# Mutations in a nanobody designed against glycine cleavage system protein H

The site considered here, on a bacterial glycine cleavage system protein H, posed a problem of mixed chemistry. Its nonpolar side chains lay among glutamates and histidines, so a binder had to cover hydrophobic surface without stranding charged and polar groups away from water. All structures and binding outcomes described here were computed, not measured.

Target sequence: MLYSKTHEWFDKDANRIGITDHAQNALGDLTYIEILVEEGDEVSIGDEIAEIDSVKTSEVVYSPVSGIVASVNEDLEDSPQLINASAENEGWLVSFSSFDKNEDLMNSAAYETYRQEEH

Starting nanobody sequence: QVQLQESGGGLVQPGGSLRLSCAASGSTISYYDMGWYRQAPGKQRELVAAITIGGSTKYADSVKGRFTISRDNAKNTVYLQMNSLKPEDTAVYYCTARLQFLSDDYWGQGTQVTVSS

Modelled complex:
Amino acid sequence: MLYSKTHEWFDKDANRIGITDHAQNALGDLTYIEILVEEGDEVSIGDEIAEIDSVKTSEVVYSPVSGIVASVNEDLEDSPQLINASAENEGWLVSFSSFDKNEDLMNSAAYETYRQEEH
Amino acid sequence: QVQLQESGGGLVQPGGSLRLSCAASGSTISYYDMGWYRQAPGKQRELVAAITIGGSTKYADSVKGRFTISRDNAKNTVYLQMNSLKPEDTAVYYCTARLQFLSDDYWGQGTQVTVSS
Repeated sequence: MLYSKTHEWFDKDANRIGITDHAQNALGDLTYIEILVEEGDEVSIGDEIAEIDSVKTSEVVYSPVSGIVASVNEDLEDSPQLINASAENEGWLVSFSSFDKNEDLMNSAAYETYRQEEH
Repeated sequence: QVQLQESGGGLVQPGGSLRLSCAASGSTISYYDMGWYRQAPGKQRELVAAITIGGSTKYADSVKGRFTISRDNAKNTVYLQMNSLKPEDTAVYYCTARLQFLSDDYWGQGTQVTVSS
């Protein structure tokens, strides 16, 4: 599992991305999510891939990798709380059929240090 | 922790131009949404321009067509090009950096812009 400084995760074994458990905790209870990409789309690092609304605020999710979208998690529009319950597993947002390496991603230990310094 | 330092403010005649710079240190701006706010005496602080990580821009209605925000991630710097300046643009201009999911923005100390005959 690799992590971005904008609080996205990338699972290179599953080829999936989502927001971190830290990010969902900061957002609070999610009320709405819109995935902005679809199967076959070409995505670059930093492209907007989703909009998430919570009871507190609204946030944009950026892609931590460049690649080609394979699928989107269709369960989230009906059940955005899957992200609250399982952000780094069942709460995945987008999967990729191919991706380019992003050398700026952090491992778990580096991300833990990073997120504590932001608070 | 990102630190922001504005420069390029000053006194300019109506119709003139200024270019503000915001130099960032302590972190790269490549993963921040960046913006410019301004505050005139006795008024609330207002958004002037914003630019996302991906380069999308947003402007206050009062400055559209006159101001342009840009970012240069390689130089760790954000710019505000201000053309056709009016006395109403007189304010302290603040550079801001926003990281996703955080409740607080990072702010510079501000630079004074004065548009006067």

Residues are numbered sequentially along each chain, not by an antibody scheme. In the starting model, the binder's CDR3 supplied most of the contacts, including a salt bridge from Arg98 to target Glu59, while CDR1 and CDR2 reached target Lys5 and Tyr62. Each trial mutated the best design so far, initially the starting nanobody, and was compared with it.

Trial 1. Binder Tyr31 in CDR1, which rested against target Lys5, was changed to Phe. Binder Phe101 in CDR3, which packed against target His7, Ala23, Leu27 and Glu59, was changed to Trp. By the model, the variant was less likely to bind. It had no reliable pose. The larger indole may have fitted poorly, but the loss of the Tyr31 hydroxyl could also have contributed.

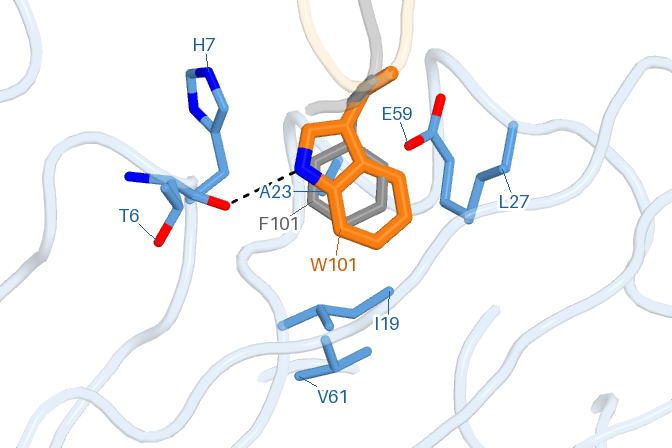
Phe101 to Trp near target His7, Ala23, Leu27 and Glu59, with the old side chain gray, the new one orange and target residues blue. These views use one predicted model apiece and draw its polar contacts as dashes; only those that persist from model to model count as bonds in the text.

Trial 2. Three CDR3 mutations were combined: Gln100 to Asp, Phe101 to Leu and Leu102 to Thr. Gln100 had hydrogen-bonded to target Glu59 and the Val60 backbone, Phe101 had covered the patch around target Ala23, and Leu102 had touched target Glu118. The model rated binding far less likely and could not place the nanobody with confidence. An added carboxylate near Glu59 and reduced nonpolar bulk were both plausible causes.

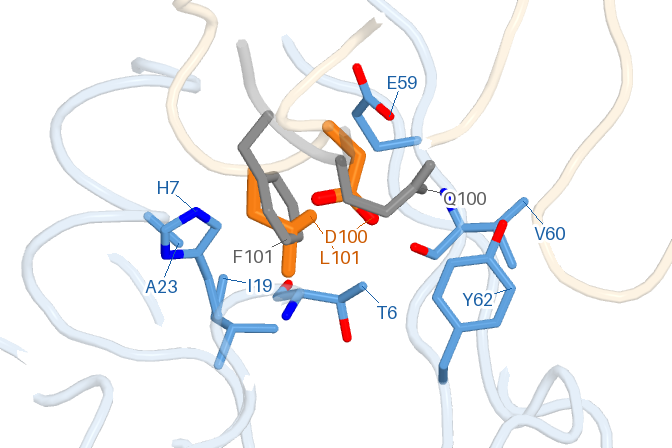
Phe101 to Leu and Gln100 to Asp, with target His7, Ala23, Glu59 and Tyr62.

Trial 3. Binder Tyr32, which had no stable contact with the target, became Phe, and binder Leu102, lying against target Glu118, became Tyr. This pair was less likely to bind, by the model. No dependable pose emerged to explain the result, and neither mutation could be blamed individually.

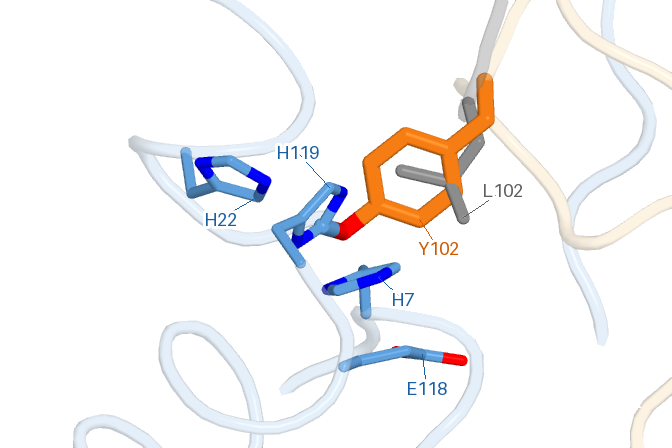
Leu102 to Tyr, with target His7, His22, Glu118 and His119.

Trial 4. Ile53 to Arg replaced a CDR2 residue packed against target Tyr62, and Phe101 to Trp again enlarged the ring over target Ala23 and Leu27. Binding became far less likely, by the model, and the pose was uncertain. Both Trp101 variants had now lost ground, which suggested limited room there, although each carried a second mutation.

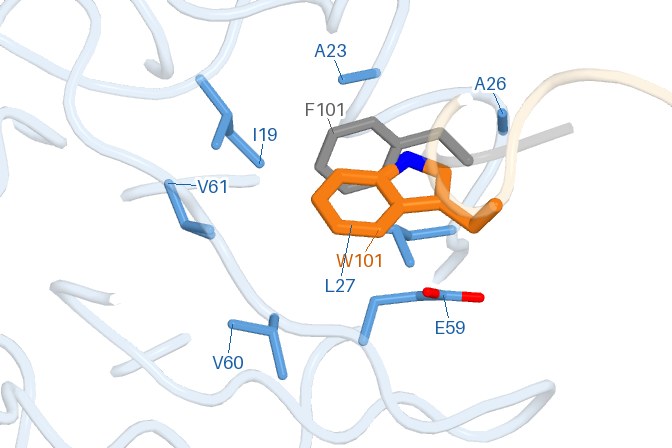
Phe101 to Trp, with target Ile19, Ala23, Leu27 and Glu59.

Trial 5. Phe101 to Tyr added a hydroxyl to the binder ring that contacted target His7, Ala23, Leu27 and Glu59. The model judged this variant more likely to bind, and it became the best design so far. Tyr101 kept all four contacts and the backbone hydrogen bond to Glu59. Target Tyr62 exchanged its hydrogen bond with binder Asp33 for one with the binder Gly54 backbone, and binder Gln100 lost its packing on target Thr6 and Tyr62. The hydroxyl may have suited the patch's polar border, but it formed no identified bond.

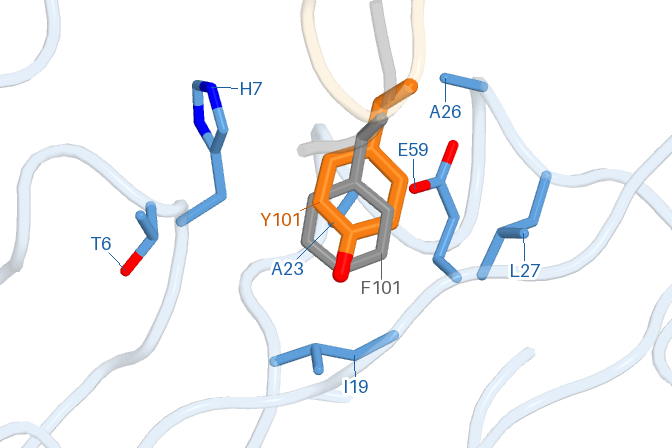
Phe101 to Tyr, with target His7, Ile19, Ala23, Leu27 and Glu59.

Trial 6. Binder Leu99 in CDR3, which lay against target Glu118, was mutated to Asn. The result was far less likely to bind, by the model, and lacked a trustworthy pose. Leucine can cover the methylene groups of a glutamate and may also have supported the loop, roles for which a polar amide is less suited.

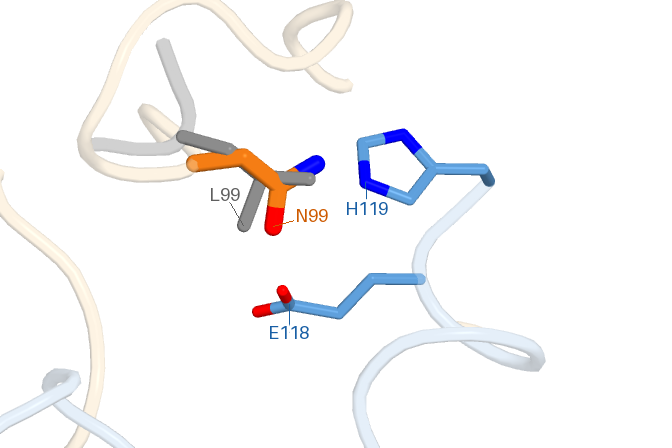
Leu99 to Asn, with target Glu118 and His119.

Trial 7. Tyr101 to Ser removed the binder ring spanning target His7, Ala23, Leu27 and Glu59. The model found binding far less likely and settled on no clear pose. Serine retained a hydroxyl but was presumably too short to cover the patch, pointing to the ring as the essential part of tyrosine here.

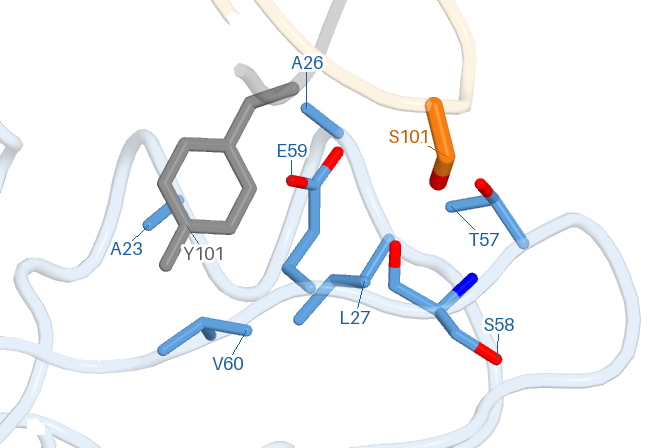
Tyr101 to Ser, laid onto the earlier design's pose, with target Ala23, Leu27 and Glu59.

Trial 8. Binder Asp33 in CDR1, whose negative charge sat close to that of target Glu59, was replaced by Tyr. By the model, this made the nanobody less likely to bind. Yet Tyr33 packed against Glu59 and hydrogen-bonded to both it and the target Val60 backbone, while binder Arg98 and Gln100 gained bonds to the target backbone. Gln100 did lose its packing on Glu59, but the contacts did not explain the decline.

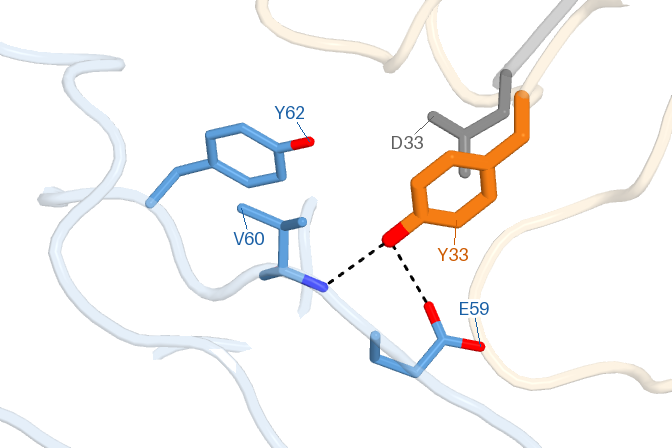
Asp33 to Tyr, with target Glu59, Val60 and Tyr62.

Trial 9. The mutations were Thr52 to Asn in CDR2, and Gln100 to Pro and Leu102 to Met in CDR3. Thr52 had hydrogen-bonded to target Glu48, Gln100 had engaged target Glu59 and Val60, and Leu102 had only grazed target Glu118 and His119. The combination was more likely to bind, by the model, and was carried forward. Asn52 kept the Glu48 bond and added packing on target Tyr62, which again bonded to binder Asp33 instead of Gly54. Pro100 lay against target Thr6, and Met102 against Glu118. Closer packing may have outweighed the lost glutamine bond, though no single mutation could be credited.

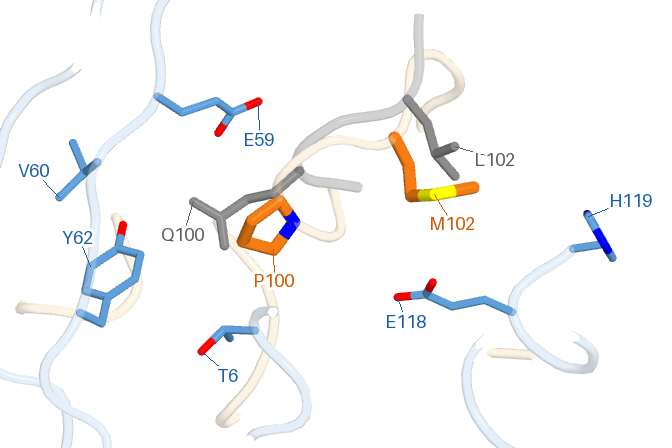
Gln100 to Pro and Leu102 to Met, with target Thr6, Glu59, Glu118 and His119.

Trial 10. Binder Pro100, against target Thr6, was changed to Ile, and binder Met102, against target Glu118, to Tyr. The model rated the variant more likely to bind, making it the best design so far. Ile100 stayed on Thr6, while Tyr102 hydrogen-bonded to Glu118 and packed against both it and target His119. Binder Ile53 also reached Thr6, and binder Asn52 replaced Asp33 as the hydrogen-bond partner of target Tyr62. Tyrosine plausibly offered both a broad surface and a donor for the carboxylate. Its different showing in trial 3 may have reflected the accompanying Tyr32 mutation or the earlier loop sequence.

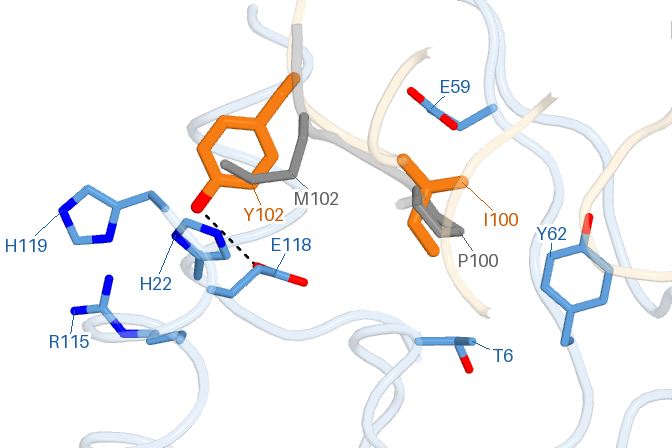
Met102 to Tyr and Pro100 to Ile, with target Thr6, Glu118 and His119.

Trial 11. Three conservative mutations were combined: Ile53 to Val, Ile100 to Leu and Tyr101 to Phe. Both isoleucines had touched target Thr6, and Tyr101 had covered the patch around target Ala23. Together they made binding far less likely, by the model. Val53 kept target Tyr62 but lost Thr6, and binder Tyr102 lost its packing on target Glu118, although Leu100 added target Glu59 and Phe101 added target Ile19. The direction agreed with the preference for Tyr101 in trial 5, but the three effects could not be separated.

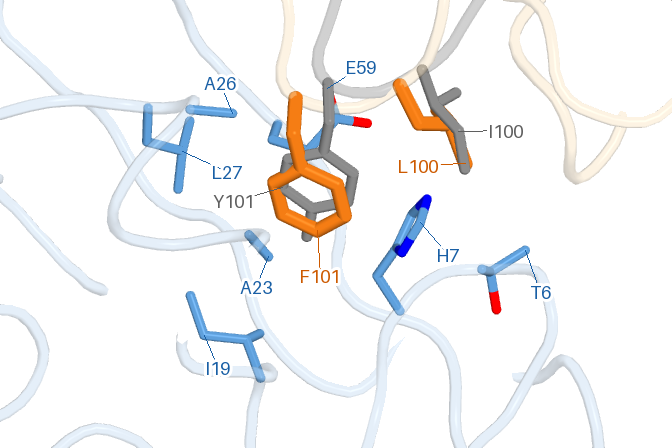
Tyr101 to Phe and Ile100 to Leu, with target Thr6, Ile19, Ala23 and Glu59.

Trial 12. Leu99 to Asn was tested in the current loop, where the leucine still packed against target Glu118. As in trial 6, the model found the variant far less likely to bind and gave no reliable pose. The new neighbors at binder positions 100 and 102 evidently did not compensate for the leucine.

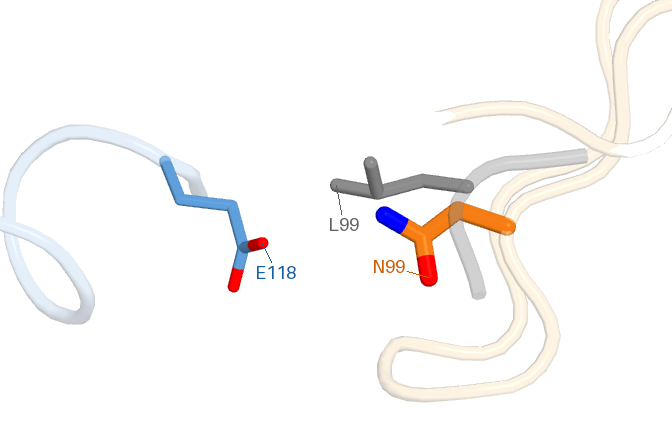
Leu99 to Asn, laid onto the earlier design's pose, beside target Glu118.

Trial 13. Tyr102 to Met replaced the binder residue that hydrogen-bonded to target Glu118 and lay against target His119. The variant was less likely to bind, by the model. Met102 formed no such bond and only brushed target Glu59 and His119. This single reversal supported a contribution from Tyr102 to the gain in trial 10.

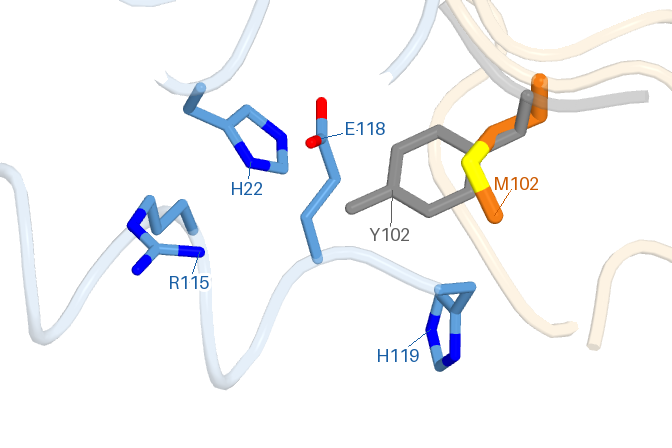
Tyr102 to Met, with target His22, Arg115, Glu118 and His119.

Trial 14. Leu99 to Asn and Tyr102 to Met, both at contacts with target Glu118, were joined by Asp105 to Tyr, at a CDR3 position with no persistent target contact. By the model, binding was far less likely. Asn99 scarcely reached Glu118, Met102 packed only against target His119, and Tyr105 found no steady partner. Binder Tyr31 also lost a contact with target Thr6. The weakened hold on Glu118 was the likeliest cause.

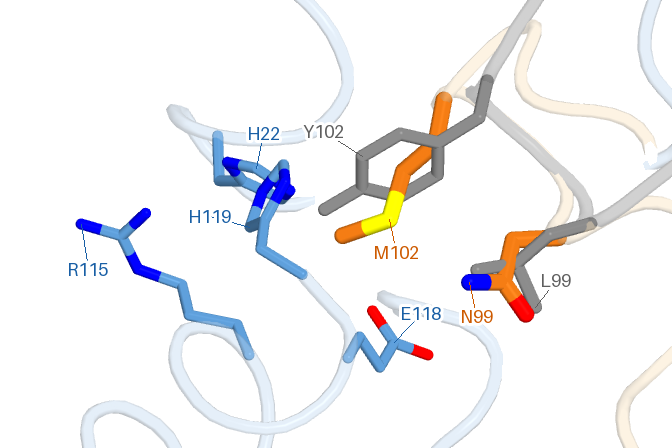
Tyr102 to Met and Leu99 to Asn, with target Arg115, Glu118 and His119.

Trial 15. Binder Leu99, against target Glu118, became Asn, and the noncontacting Asp105 became Tyr, with Tyr102 retained. The model rated this pair less likely to bind. Asn99 made only slight contact with Glu118 and target His119, and Tyr102 traded its packing on Glu118 for target Ala26. The decline was milder than with Asn99 alone, but Tyr105 made no steady contact that could explain the difference.

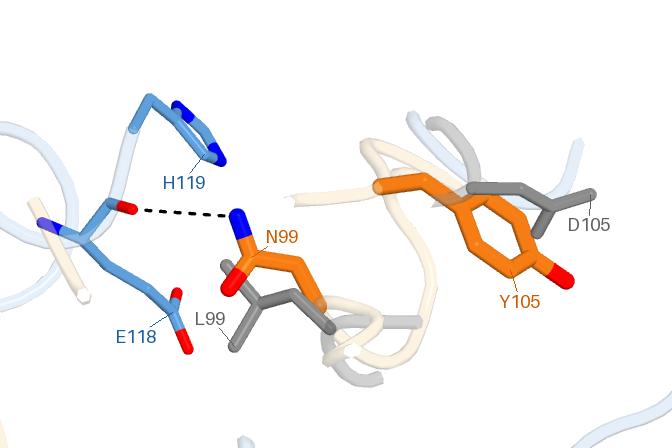
Leu99 to Asn and Asp105 to Tyr, with target Glu118 and His119.

Trial 16. Binder Gly54 in CDR2, in glancing contact with target Tyr62, was mutated to Met. The nanobody became far less likely to bind, by the model, and its pose moved. Met54 packed against target Thr6, binder Tyr31 left target Lys5 and Thr6 for Tyr114, Glu117 and Glu118, and binder Asn52 lost its bond to target Glu48. The original arrangement probably lacked room for a long side chain, or relied on the backbone freedom of glycine.

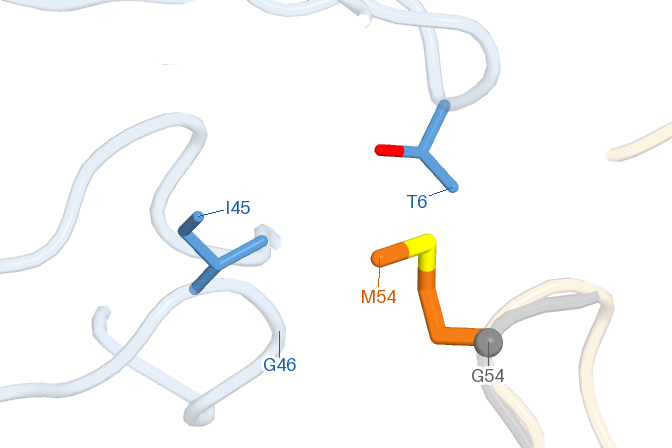
Gly54 to Met, with the old binder laid onto the new pose, near target Thr6, Ile45 and Gly46.

Trial 17. Ser56 to Thr added a methyl group to a CDR2 residue that hydrogen-bonded to target Glu48. The model found the variant about as likely to bind, and serine was retained. Thr56 preserved the bond, suggesting that either hydroxyl could serve and that the methyl added little.

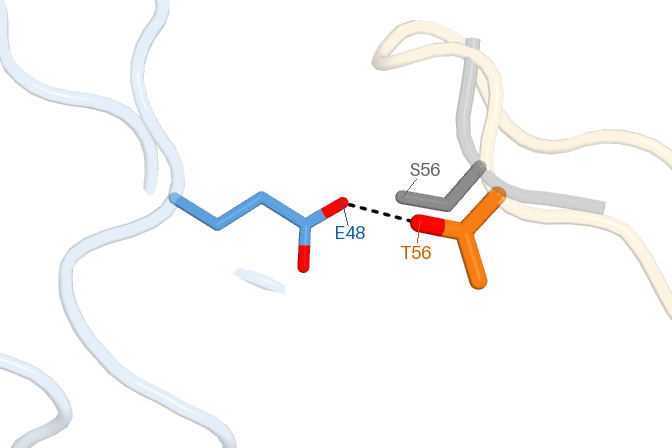
Ser56 to Thr, beside target Glu48.

Trial 18. Leu99 to Asn and Tyr102 to Met altered both binder contacts with target Glu118, this time with Asp105 unchanged. This variant was far less likely to bind, by the model. Asn99 still packed against Glu118, but Met102 had no lasting target contact, and binder Tyr31 lost target Thr6. The decline resembled trial 14, and suggested that mere contact at position 99 did not substitute for leucine's nonpolar bulk.

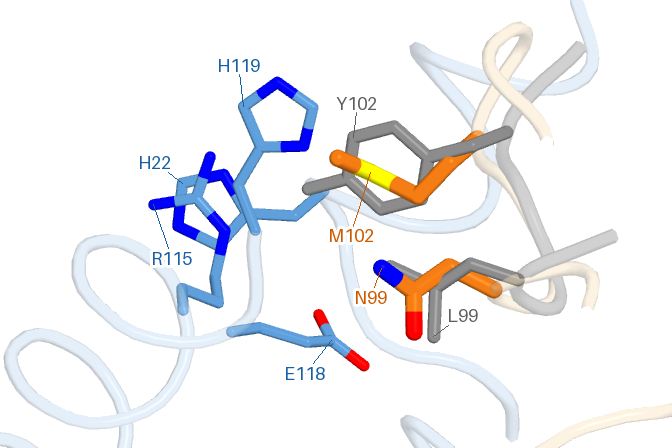
Tyr102 to Met and Leu99 to Asn, with target His22, Glu118 and His119.

The best design overall came from trial 10 and differed from the start by Thr52 to Asn, Gln100 to Ile, Phe101 to Tyr and Leu102 to Tyr. By the model, it was far more likely to bind than the starting nanobody, and its interface was predicted with confidence.

Final nanobody sequence: QVQLQESGGGLVQPGGSLRLSCAASGSTISYYDMGWYRQAPGKQRELVAAINIGGSTKYADSVKGRFTISRDNAKNTVYLQMNSLKPEDTAVYYCTARLIYYSDDYWGQGTQVTVSS

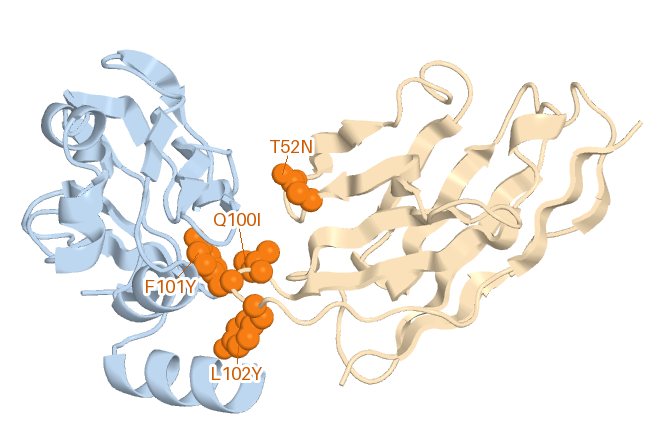
The final complex, with the target pale blue, the binder pale orange and the side chains that differ from the start as orange spheres.

For this target, the predictions favored an interface carried by binder residues 98 to 102. Position 101 called for a six-membered aromatic ring, preferably tyrosine, over target His7, Ala23, Leu27 and Glu59. Target Glu118 was best served by nonpolar Leu99 together with hydrogen-bonding Tyr102. Isoleucine at 100 packed against target Thr6, and Arg98, never varied, paired with target Glu59. In CDR2, the favored arrangement placed Asn52 and a small hydroxyl residue at 56 against target Glu48, with Ile53 bridging target Thr6 and Tyr62.

The predictions argued against Asn at 99, Ser at 101, Met at 54 and, less strongly, Met in place of Tyr102. Trp101 was also disfavored, though only tested in combination. Tyr33 lowered the predicted likelihood of binding despite removing a like-charge pair and adding hydrogen bonds, so extra contacts alone were a poor guide at this site.